The surface this antibody Fv covers on its target, a bacterial molybdopterin synthase sulfur carrier subunit, runs from the N-terminal tail across neighbouring strands to one face of a helix.

Target: MMSKIRTTIKFFASMKDAIGERERTVLLPEGSNVDYILKDLKNQYPKLAKMIDCSFIALNEEYALKHTLLKEGDSLAIIPPVSGG

Starting binder: VH: EVKLQESGGGLVQPGGSMKLSCVASGFSLGFNFNSWVRQSPEKGLEWVAEIGGGFPDIATHYAESVKGKFIISRDDSKSRLYLQMNSLRAEDTGIYYCVLQPTLQPDDDYWGQGTSVTVSS VL: DIQLTQSPAFMAASPGEKVTITCSVSSSVDSGFLHWYQQKSETSPKPWIYGTSNLQSGVPVRFSGSGSGTSYSLTISSMEAEDAATYYCQQNQKYPITFGGGTKLEIK

A model of the two together, with the target as the first chain:
Amino acid sequence: MMSKIRTTIKFFASMKDAIGERERTVLLPEGSNVDYILKDLKNQYPKLAKMIDCSFIALNEEYALKHTLLKEGDSLAIIPPVSGG
Amino acid sequence: EVKLQESGGGLVQPGGSMKLSCVASGFSLGFNFNSWVRQSPEKGLEWVAEIGGGFPDIATHYAESVKGKFIISRDDSKSRLYLQMNSLRAEDTGIYYCVLQPTLQPDDDYWGQGTSVTVSS
Amino acid sequence: DIQLTQSPAFMAASPGEKVTITCSVSSSVDSGFLHWYQQKSETSPKPWIYGTSNLQSGVPVRFSGSGSGTSYSLTISSMEAEDAATYYCQQNQKYPITFGGGTKLEIK
Repeated sequence: MMSKIRTTIKFFASMKDAIGERERTVLLPEGSNVDYILKDLKNQYPKLAKMIDCSFIALNEEYALKHTLLKEGDSLAIIPPVSGG
Repeated sequence: EVKLQESGGGLVQPGGSMKLSCVASGFSLGFNFNSWVRQSPEKGLEWVAEIGGGFPDIATHYAESVKGKFIISRDDSKSRLYLQMNSLRAEDTGIYYCVLQPTLQPDDDYWGQGTSVTVSS
Repeated sequence: DIQLTQSPAFMAASPGEKVTITCSVSSSVDSGFLHWYQQKSETSPKPWIYGTSNLQSGVPVRFSGSGSGTSYSLTISSMEAEDAATYYCQQNQKYPITFGGGTKLEIK
């Protein structure tokens, strides 16, 4: 039974600047969804909560809903608004 | 800085029970993986149990050697990880480590200093 | 269950000698889930190499890791006295999470 899944988070624009990384591979429980990552990020970076809430979220280059399940090797993009926050 | 500190070990007779505790500072348990790993001269390092960040449910997993005997649990409000150990045998003797693996920094694998458990008459 | 078999169980090496420790895995694992730990006397294991080949912070560059599938190795290009320790491989791709039996490395 798979224990964990890997997901790559890609940070764009002001999100990238705030985190200081273009991307990061993270390790999540099997069965995690998009909402899990977003809540996990907001818990670790509370100052970014509003930016994350306002961001466009893409999973494997397609618009993603919060309840969308993650799979091993998925790529999640967090794209904040261009015109500032 | 993340720090883990185990407690609750000691000497126990075969068939006895003991509860280990691990306090975490600098990190929350809720989204991260929390586990117990034990070490003995005979068997080396042995993974015992893991409790993961649960959404929607908190999942627990056990080594076959301890299934039905040990119960892993946590109290997120106190940042404490627990291991209830029942029906102890000599083969359960060892140093028990608390281990935290953050989901968002999986390279940052944290280990406590361990607490010693001796199961002997 | 995925069994990890380390070889050798014990070895000694002279300063400057190249050291290779192997970890054989009973069924194939993704290299991103194969890790190495260093343990010295009276201390807890330290993460050493993660995802087969990535050195943890503070690990000397004389250490390297390689492998895929069922065969992995840790290499020290030039042995130093401070490298004497027990080294363990671990897989965390599938439950139960498992460790190798360890390789005790001593300085001659």

The structures here are model-generated and every binding effect is predicted from them, so nothing is measured. Numbering runs sequentially along each chain. Binder residues are marked heavy or light, and unmarked ones belong to the target. Each mutant is made from, and compared with, the best design so far, called the parent.

Q: Heavy F33 rests against K4, L27, L28 and P29. Heavy T103 touches L27 and L28 and hydrogen-bonds to D40 and the L27 backbone. What's the binding verdict on heavy F33W with heavy T103N?

A: Unfavorable: much weaker predicted binding. The mutant cannot be placed reliably on the target. Larger side chains may crowd the strand, but either change could be responsible.

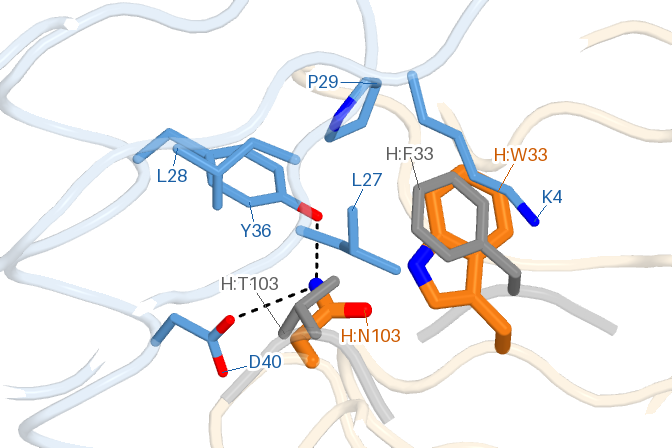
Heavy T103N and F33W near L27, P29 and D40, with old side chains gray, new ones orange and target residues blue. In every panel, a dashed line is a polar contact in that particular model; some don't hold up in repeat predictions, and the text doesn't count them.

Q: Heavy Q105 hydrogen-bonds to Q44. Does heavy Q105G, with heavy F33Q replacing the ring against L27 and P29, improve complementarity?

A: No, predicted binding worsens sharply. No dependable complex emerges, perhaps because nonpolar packing and a hydrogen bond are given up together.

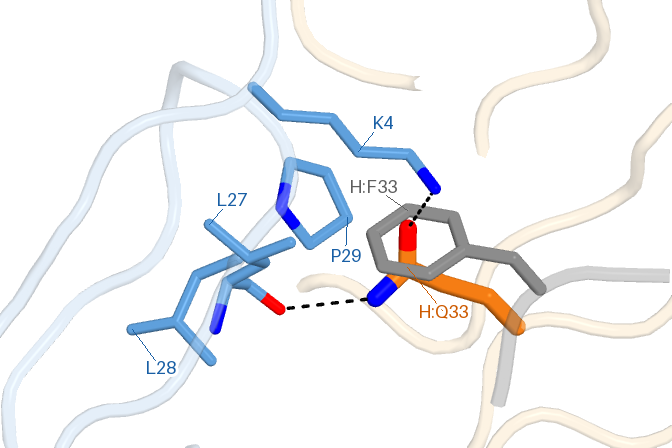
Heavy F33Q beside K4, L27, L28 and P29.

Q: Heavy L104 nestles among V26, D40, L41 and Q44, with a backbone hydrogen bond to R24. Judge heavy L104I: does binding drop?

A: Yes, it is predicted to drop steeply, and the binder's placement becomes uncertain. Isoleucine is just as greasy but branches nearer the backbone, so shape probably matters here.

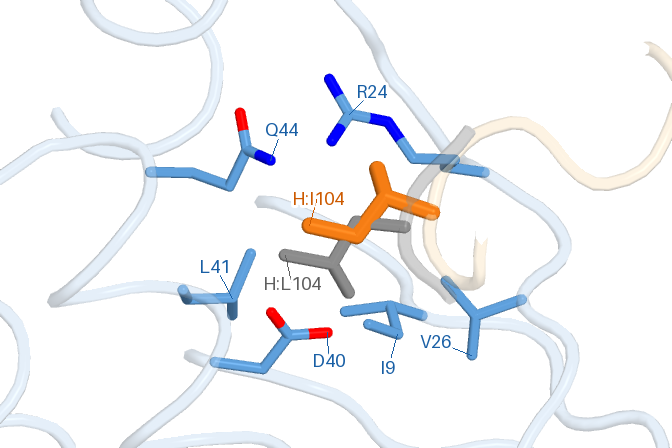
Heavy L104I among V26, D40, L41 and Q44.

Q: Heavy F31 lies along the helix on Y36, K39, D40 and N43. Does heavy F31I make the binder stickier?

A: No, far less sticky, by prediction. Isoleucine keeps D40 and N43 but loses K39 and Y36, including a backbone hydrogen bond to the latter. Spanning this face seems to take a broad ring.

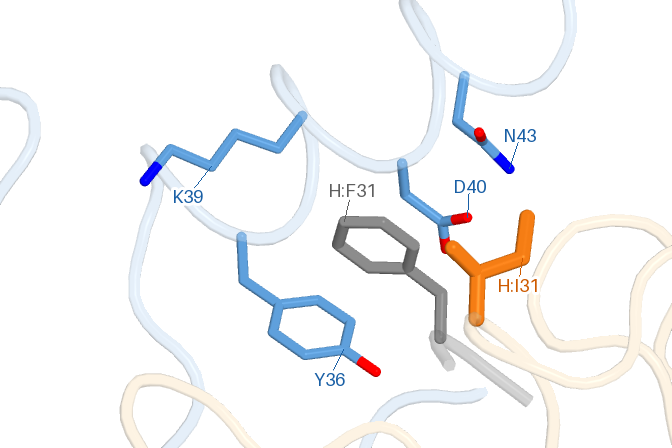
Heavy F31I with Y36, K39, D40 and N43.

Q: Heavy L104 sits between V26 and L41, while light Q93 touches M2 and bonds to S3 through its backbone. Which way, if any, would heavy L104Q plus light Q93Y move binding?

A: Downward, in the prediction. The tyrosine preserves the old contacts. The glutamine hydrogen-bonds to R24 and D40 but leaves V26 and L41, and heavy Q105 loses its bond to Q44. Lost hydrophobic packing is the likelier cost.

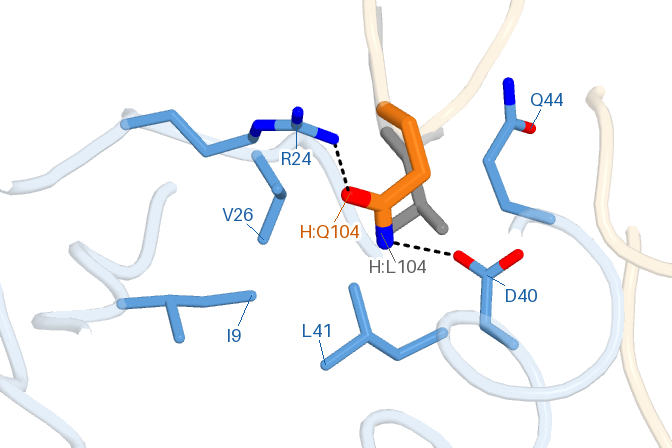
Heavy L104Q with R24, V26, D40 and L41.

Q: Heavy G53 grazes P29 and Y36, and light K94 leans on M1 and M2. Could you say whether heavy G53L with light K94Y is favorable?

A: No, it is predicted to be unfavorable. The leucine gains packing and a backbone hydrogen bond with Y36, and the tyrosine keeps both methionines. However, heavy T103 slips off L28 and light Q93 off M2. These contacts don't single out a cause.

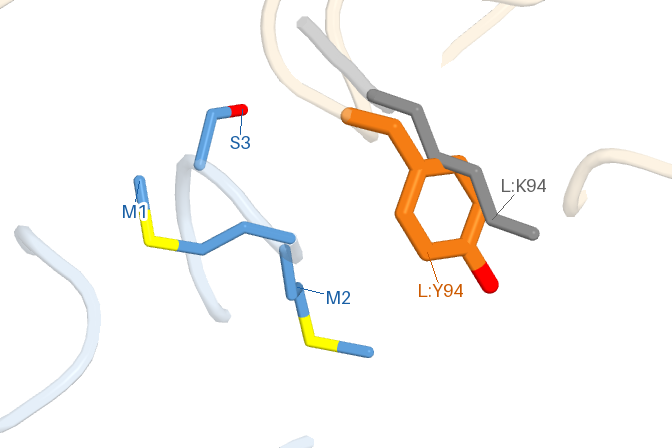
Light K94Y beside M1, M2 and S3.

Q: Heavy F33 covers L27 through P29, and heavy L104 meets V26 and L41. What's the verdict on heavy F33L with heavy L104M?

A: Unfavorable: computed binding is far weaker, with no trustworthy binding geometry. Staying hydrophobic is apparently not enough for at least one of these positions.

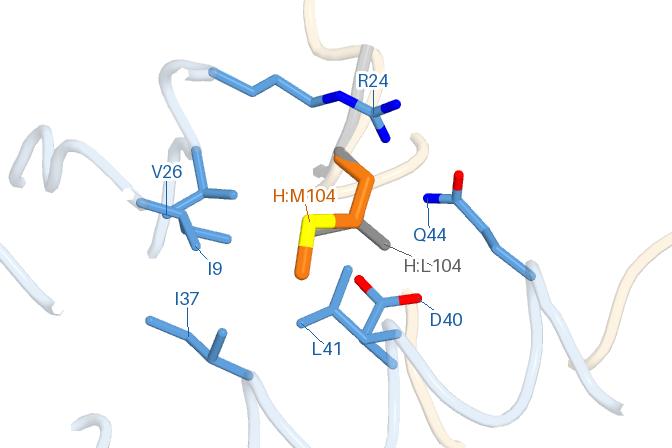
Heavy L104M among V26, I37, L41 and Q44.

Q: Does light K94Y alone, replacing the lysine against M1 and M2, improve complementarity?

A: Yes, predicted binding improves, and this mutant becomes the parent. The tyrosine touches the same methionines, although light Q93 loses M2. An aromatic ring plausibly suits their sulfur-containing side chains better than lysine does. This also points to heavy G53L as the liability in the earlier pair.

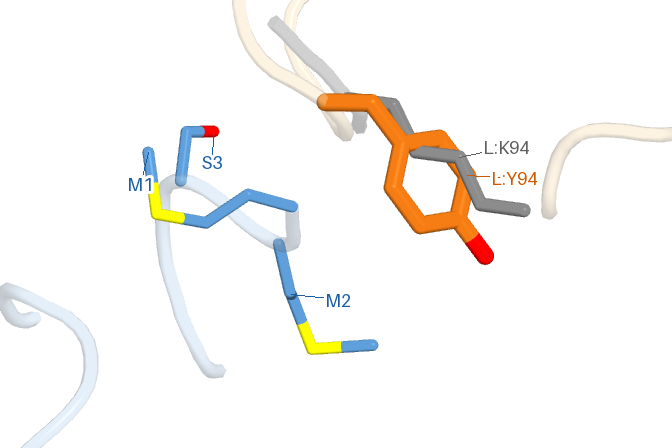
Light K94Y with the target's M1, M2 and S3.

Q: Heavy G30 has no lasting target contact, while heavy T103 engages L27, L28 and D40. Judge heavy G30I with heavy T103S: does binding drop?

A: No, it is predicted to climb, and both changes join the parent. The isoleucine only brushes N43. Serine keeps threonine's hydrogen bonds and adds another to the L27 backbone, though heavy F31 loses its backbone bond to Y36. Closer pairing with the strand may explain the gain, but neither change is tested alone.

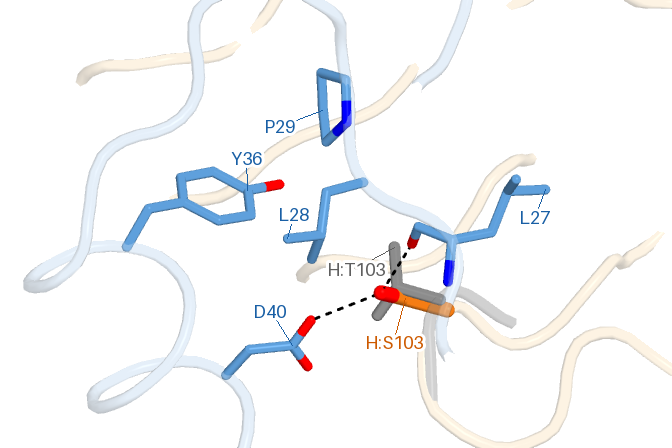
Heavy T103S near L27, L28 and D40.

Q: Light N92 makes a backbone hydrogen bond with S3. Does light N92D make the binder stickier?

A: No, it is modelled as much less sticky. The S3 bond survives, a salt bridge to K4 appears, and heavy F55 reaches K39, so the contacts don't explain the loss. One possibility is that stripping water from the new charge costs more than the bridge repays.

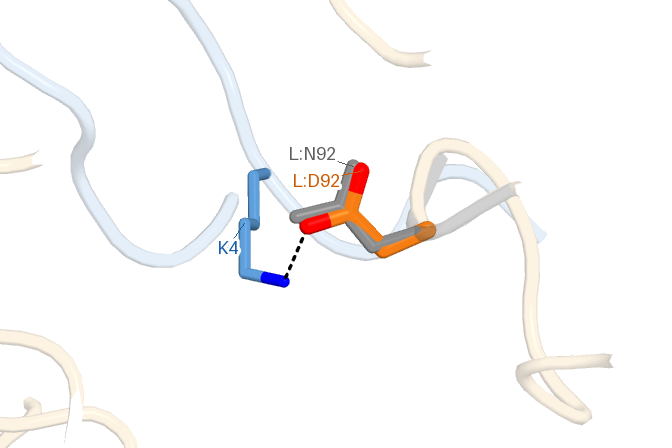
Light N92D next to K4.

Q: Heavy F31 spans the helix from Y36 to N43, and heavy S103 bonds to L27 and D40. In what direction would heavy F31G with heavy S103V move binding?

A: Far downward, as computed. Glycine merely skims Y36 and D40, while valine, lacking a hydroxyl, retains only the backbone pairing with L27. Both losses probably contribute.

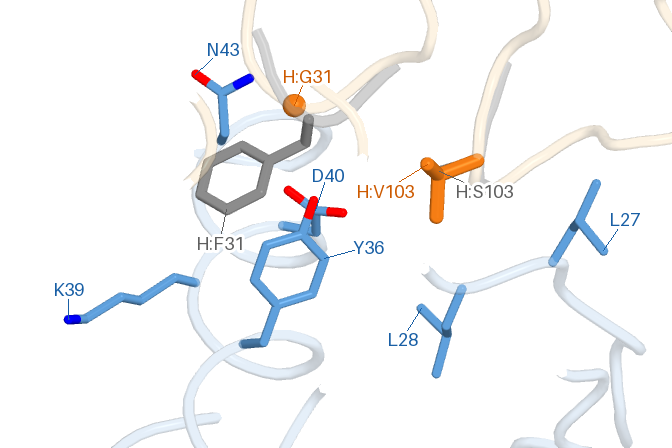
Heavy S103V and F31G with L27, Y36, D40 and N43.

Q: Heavy E50 forms a salt bridge with K4, and heavy G53 just reaches Y36. Would you call heavy E50F with heavy G53D favorable?

A: No, the prediction is strongly unfavorable, and the binder finds no convincing position. Phenylalanine cannot keep the salt bridge, and the new aspartate may be repelled by D40.

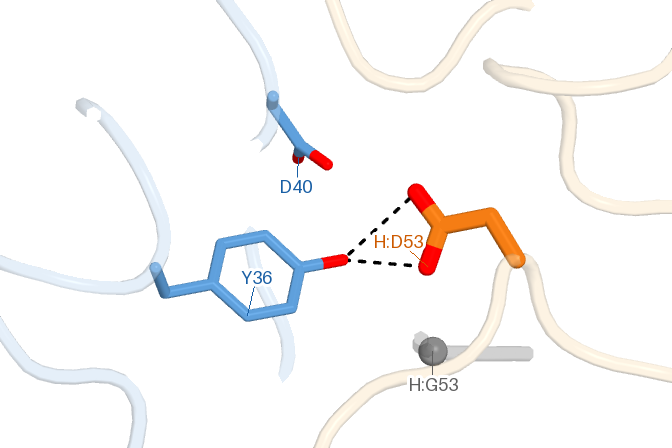
Heavy G53D near Y36 and D40.

Q: Neither heavy G52 nor heavy D109 touches the target consistently. What's the verdict on heavy G52V with heavy D109I?

A: Favorable: stronger predicted binding, so both pass into the parent. The valine settles against P29, while the isoleucine still has no steady contact. The added nonpolar packing is a plausible cause, though an indirect effect of heavy D109I on its loop could also count.

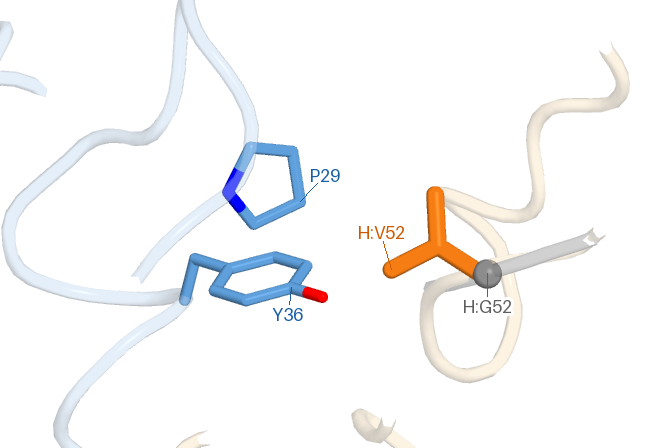
Heavy G52V beside P29 and Y36.

Q: Light D30 forms a salt bridge with R6 near the like-charged E72, and light Y94 rests on M1 and M2. Does light D30E with light Y94L improve complementarity?

A: No, predicted binding is essentially unchanged, and the parent stays. The glutamate hardly meets R6, the leucine holds both methionines, and light F33 and light Q93 pick up E72 and M2 respectively. Gains and losses may cancel.

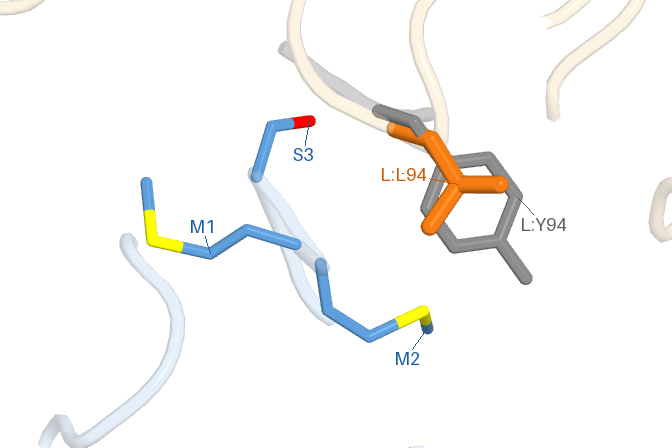
Light Y94L beside M1, M2 and S3.

Q: Heavy F33 lies against K4 and L27 through P29, and light D30 pairs with R6. Judge heavy F33D with light D30W: does binding drop?

A: Yes, modelled binding drops a long way. The aspartate trades the ring's packing for a salt bridge to K4, and the tryptophan touches R6 without pairing charges. Despite some new contacts elsewhere, heavy S103 loses its backbone pairing with L27, suggesting a loosened grip on the strand.

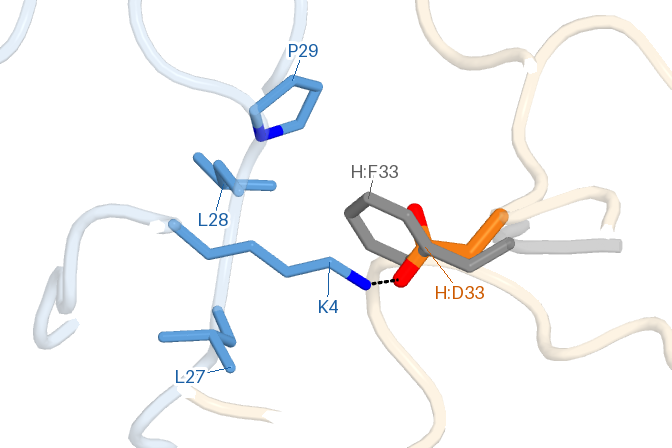
Heavy F33D with K4, L27, L28 and P29.

Q: Heavy F31 covers Y36, K39, D40 and N43, and heavy Q105 bonds to Q44. Does heavy F31D with heavy Q105Y make the binder stickier?

A: No, it is expected to be far less sticky. The tyrosine hydrogen-bonds to R24 and Y45. The aspartate bonds to N43 but abandons Y36 and K39 and puts negative charge beside D40, which probably outweighs the new bonds.

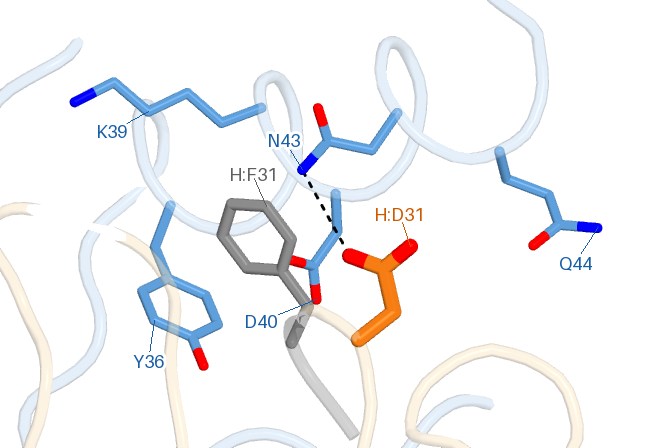
Heavy F31D with Y36, K39, D40 and N43.

The best design carries heavy G30I, G52V, T103S and D109I with light K94Y. It is predicted to bind far better than the start, and its interface is modelled with confidence.

Final binder: VH: EVKLQESGGGLVQPGGSMKLSCVASGFSLIFNFNSWVRQSPEKGLEWVAEIVGGFPDIATHYAESVKGKFIISRDDSKSRLYLQMNSLRAEDTGIYYCVLQPSLQPDDIYWGQGTSVTVSS VL: DIQLTQSPAFMAASPGEKVTITCSVSSSVDSGFLHWYQQKSETSPKPWIYGTSNLQSGVPVRFSGSGSGTSYSLTISSMEAEDAATYYCQQNQYYPITFGGGTKLEIK

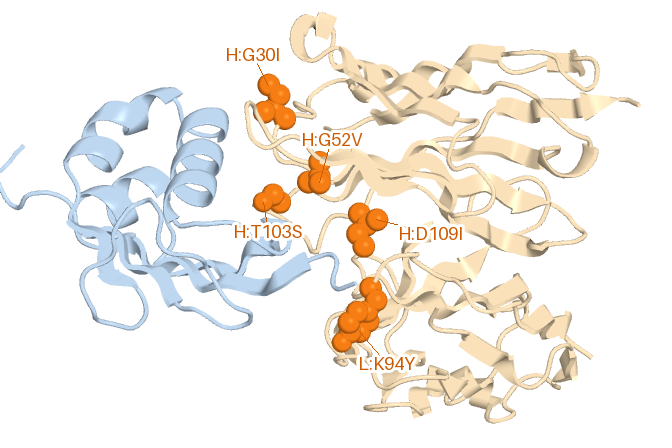
The final complex, with the target pale blue, the binder pale orange and side chains that differ from the start as orange spheres.

On this target, the predictions favor well-fitted nonpolar side chains at the center: phenylalanine at heavy 31 along the helix, leucine at heavy 104 between V26 and L41, and, judging from paired changes only, phenylalanine at heavy 33 over L27 through P29. Around them, the best design has a small hydroxyl at heavy 103 for L27 and D40, a compact valine at heavy 52 for P29, glutamine at heavy 105 for Q44, and an acid at heavy 50 for K4. Light 92 to 95 hold the N-terminal tail through backbone bonds and packing, with tyrosine preferred over lysine at light 94 and leucine possibly serving too.

The predictions argue against reshaping the central hydrophobic residues, even conservatively, or making them polar. They also disfavor replacing the glycine at heavy 53 and placing aspartate at light 92. A new salt bridge or hydrogen bond is no guarantee of better predicted binding, especially when packing is given up to make it.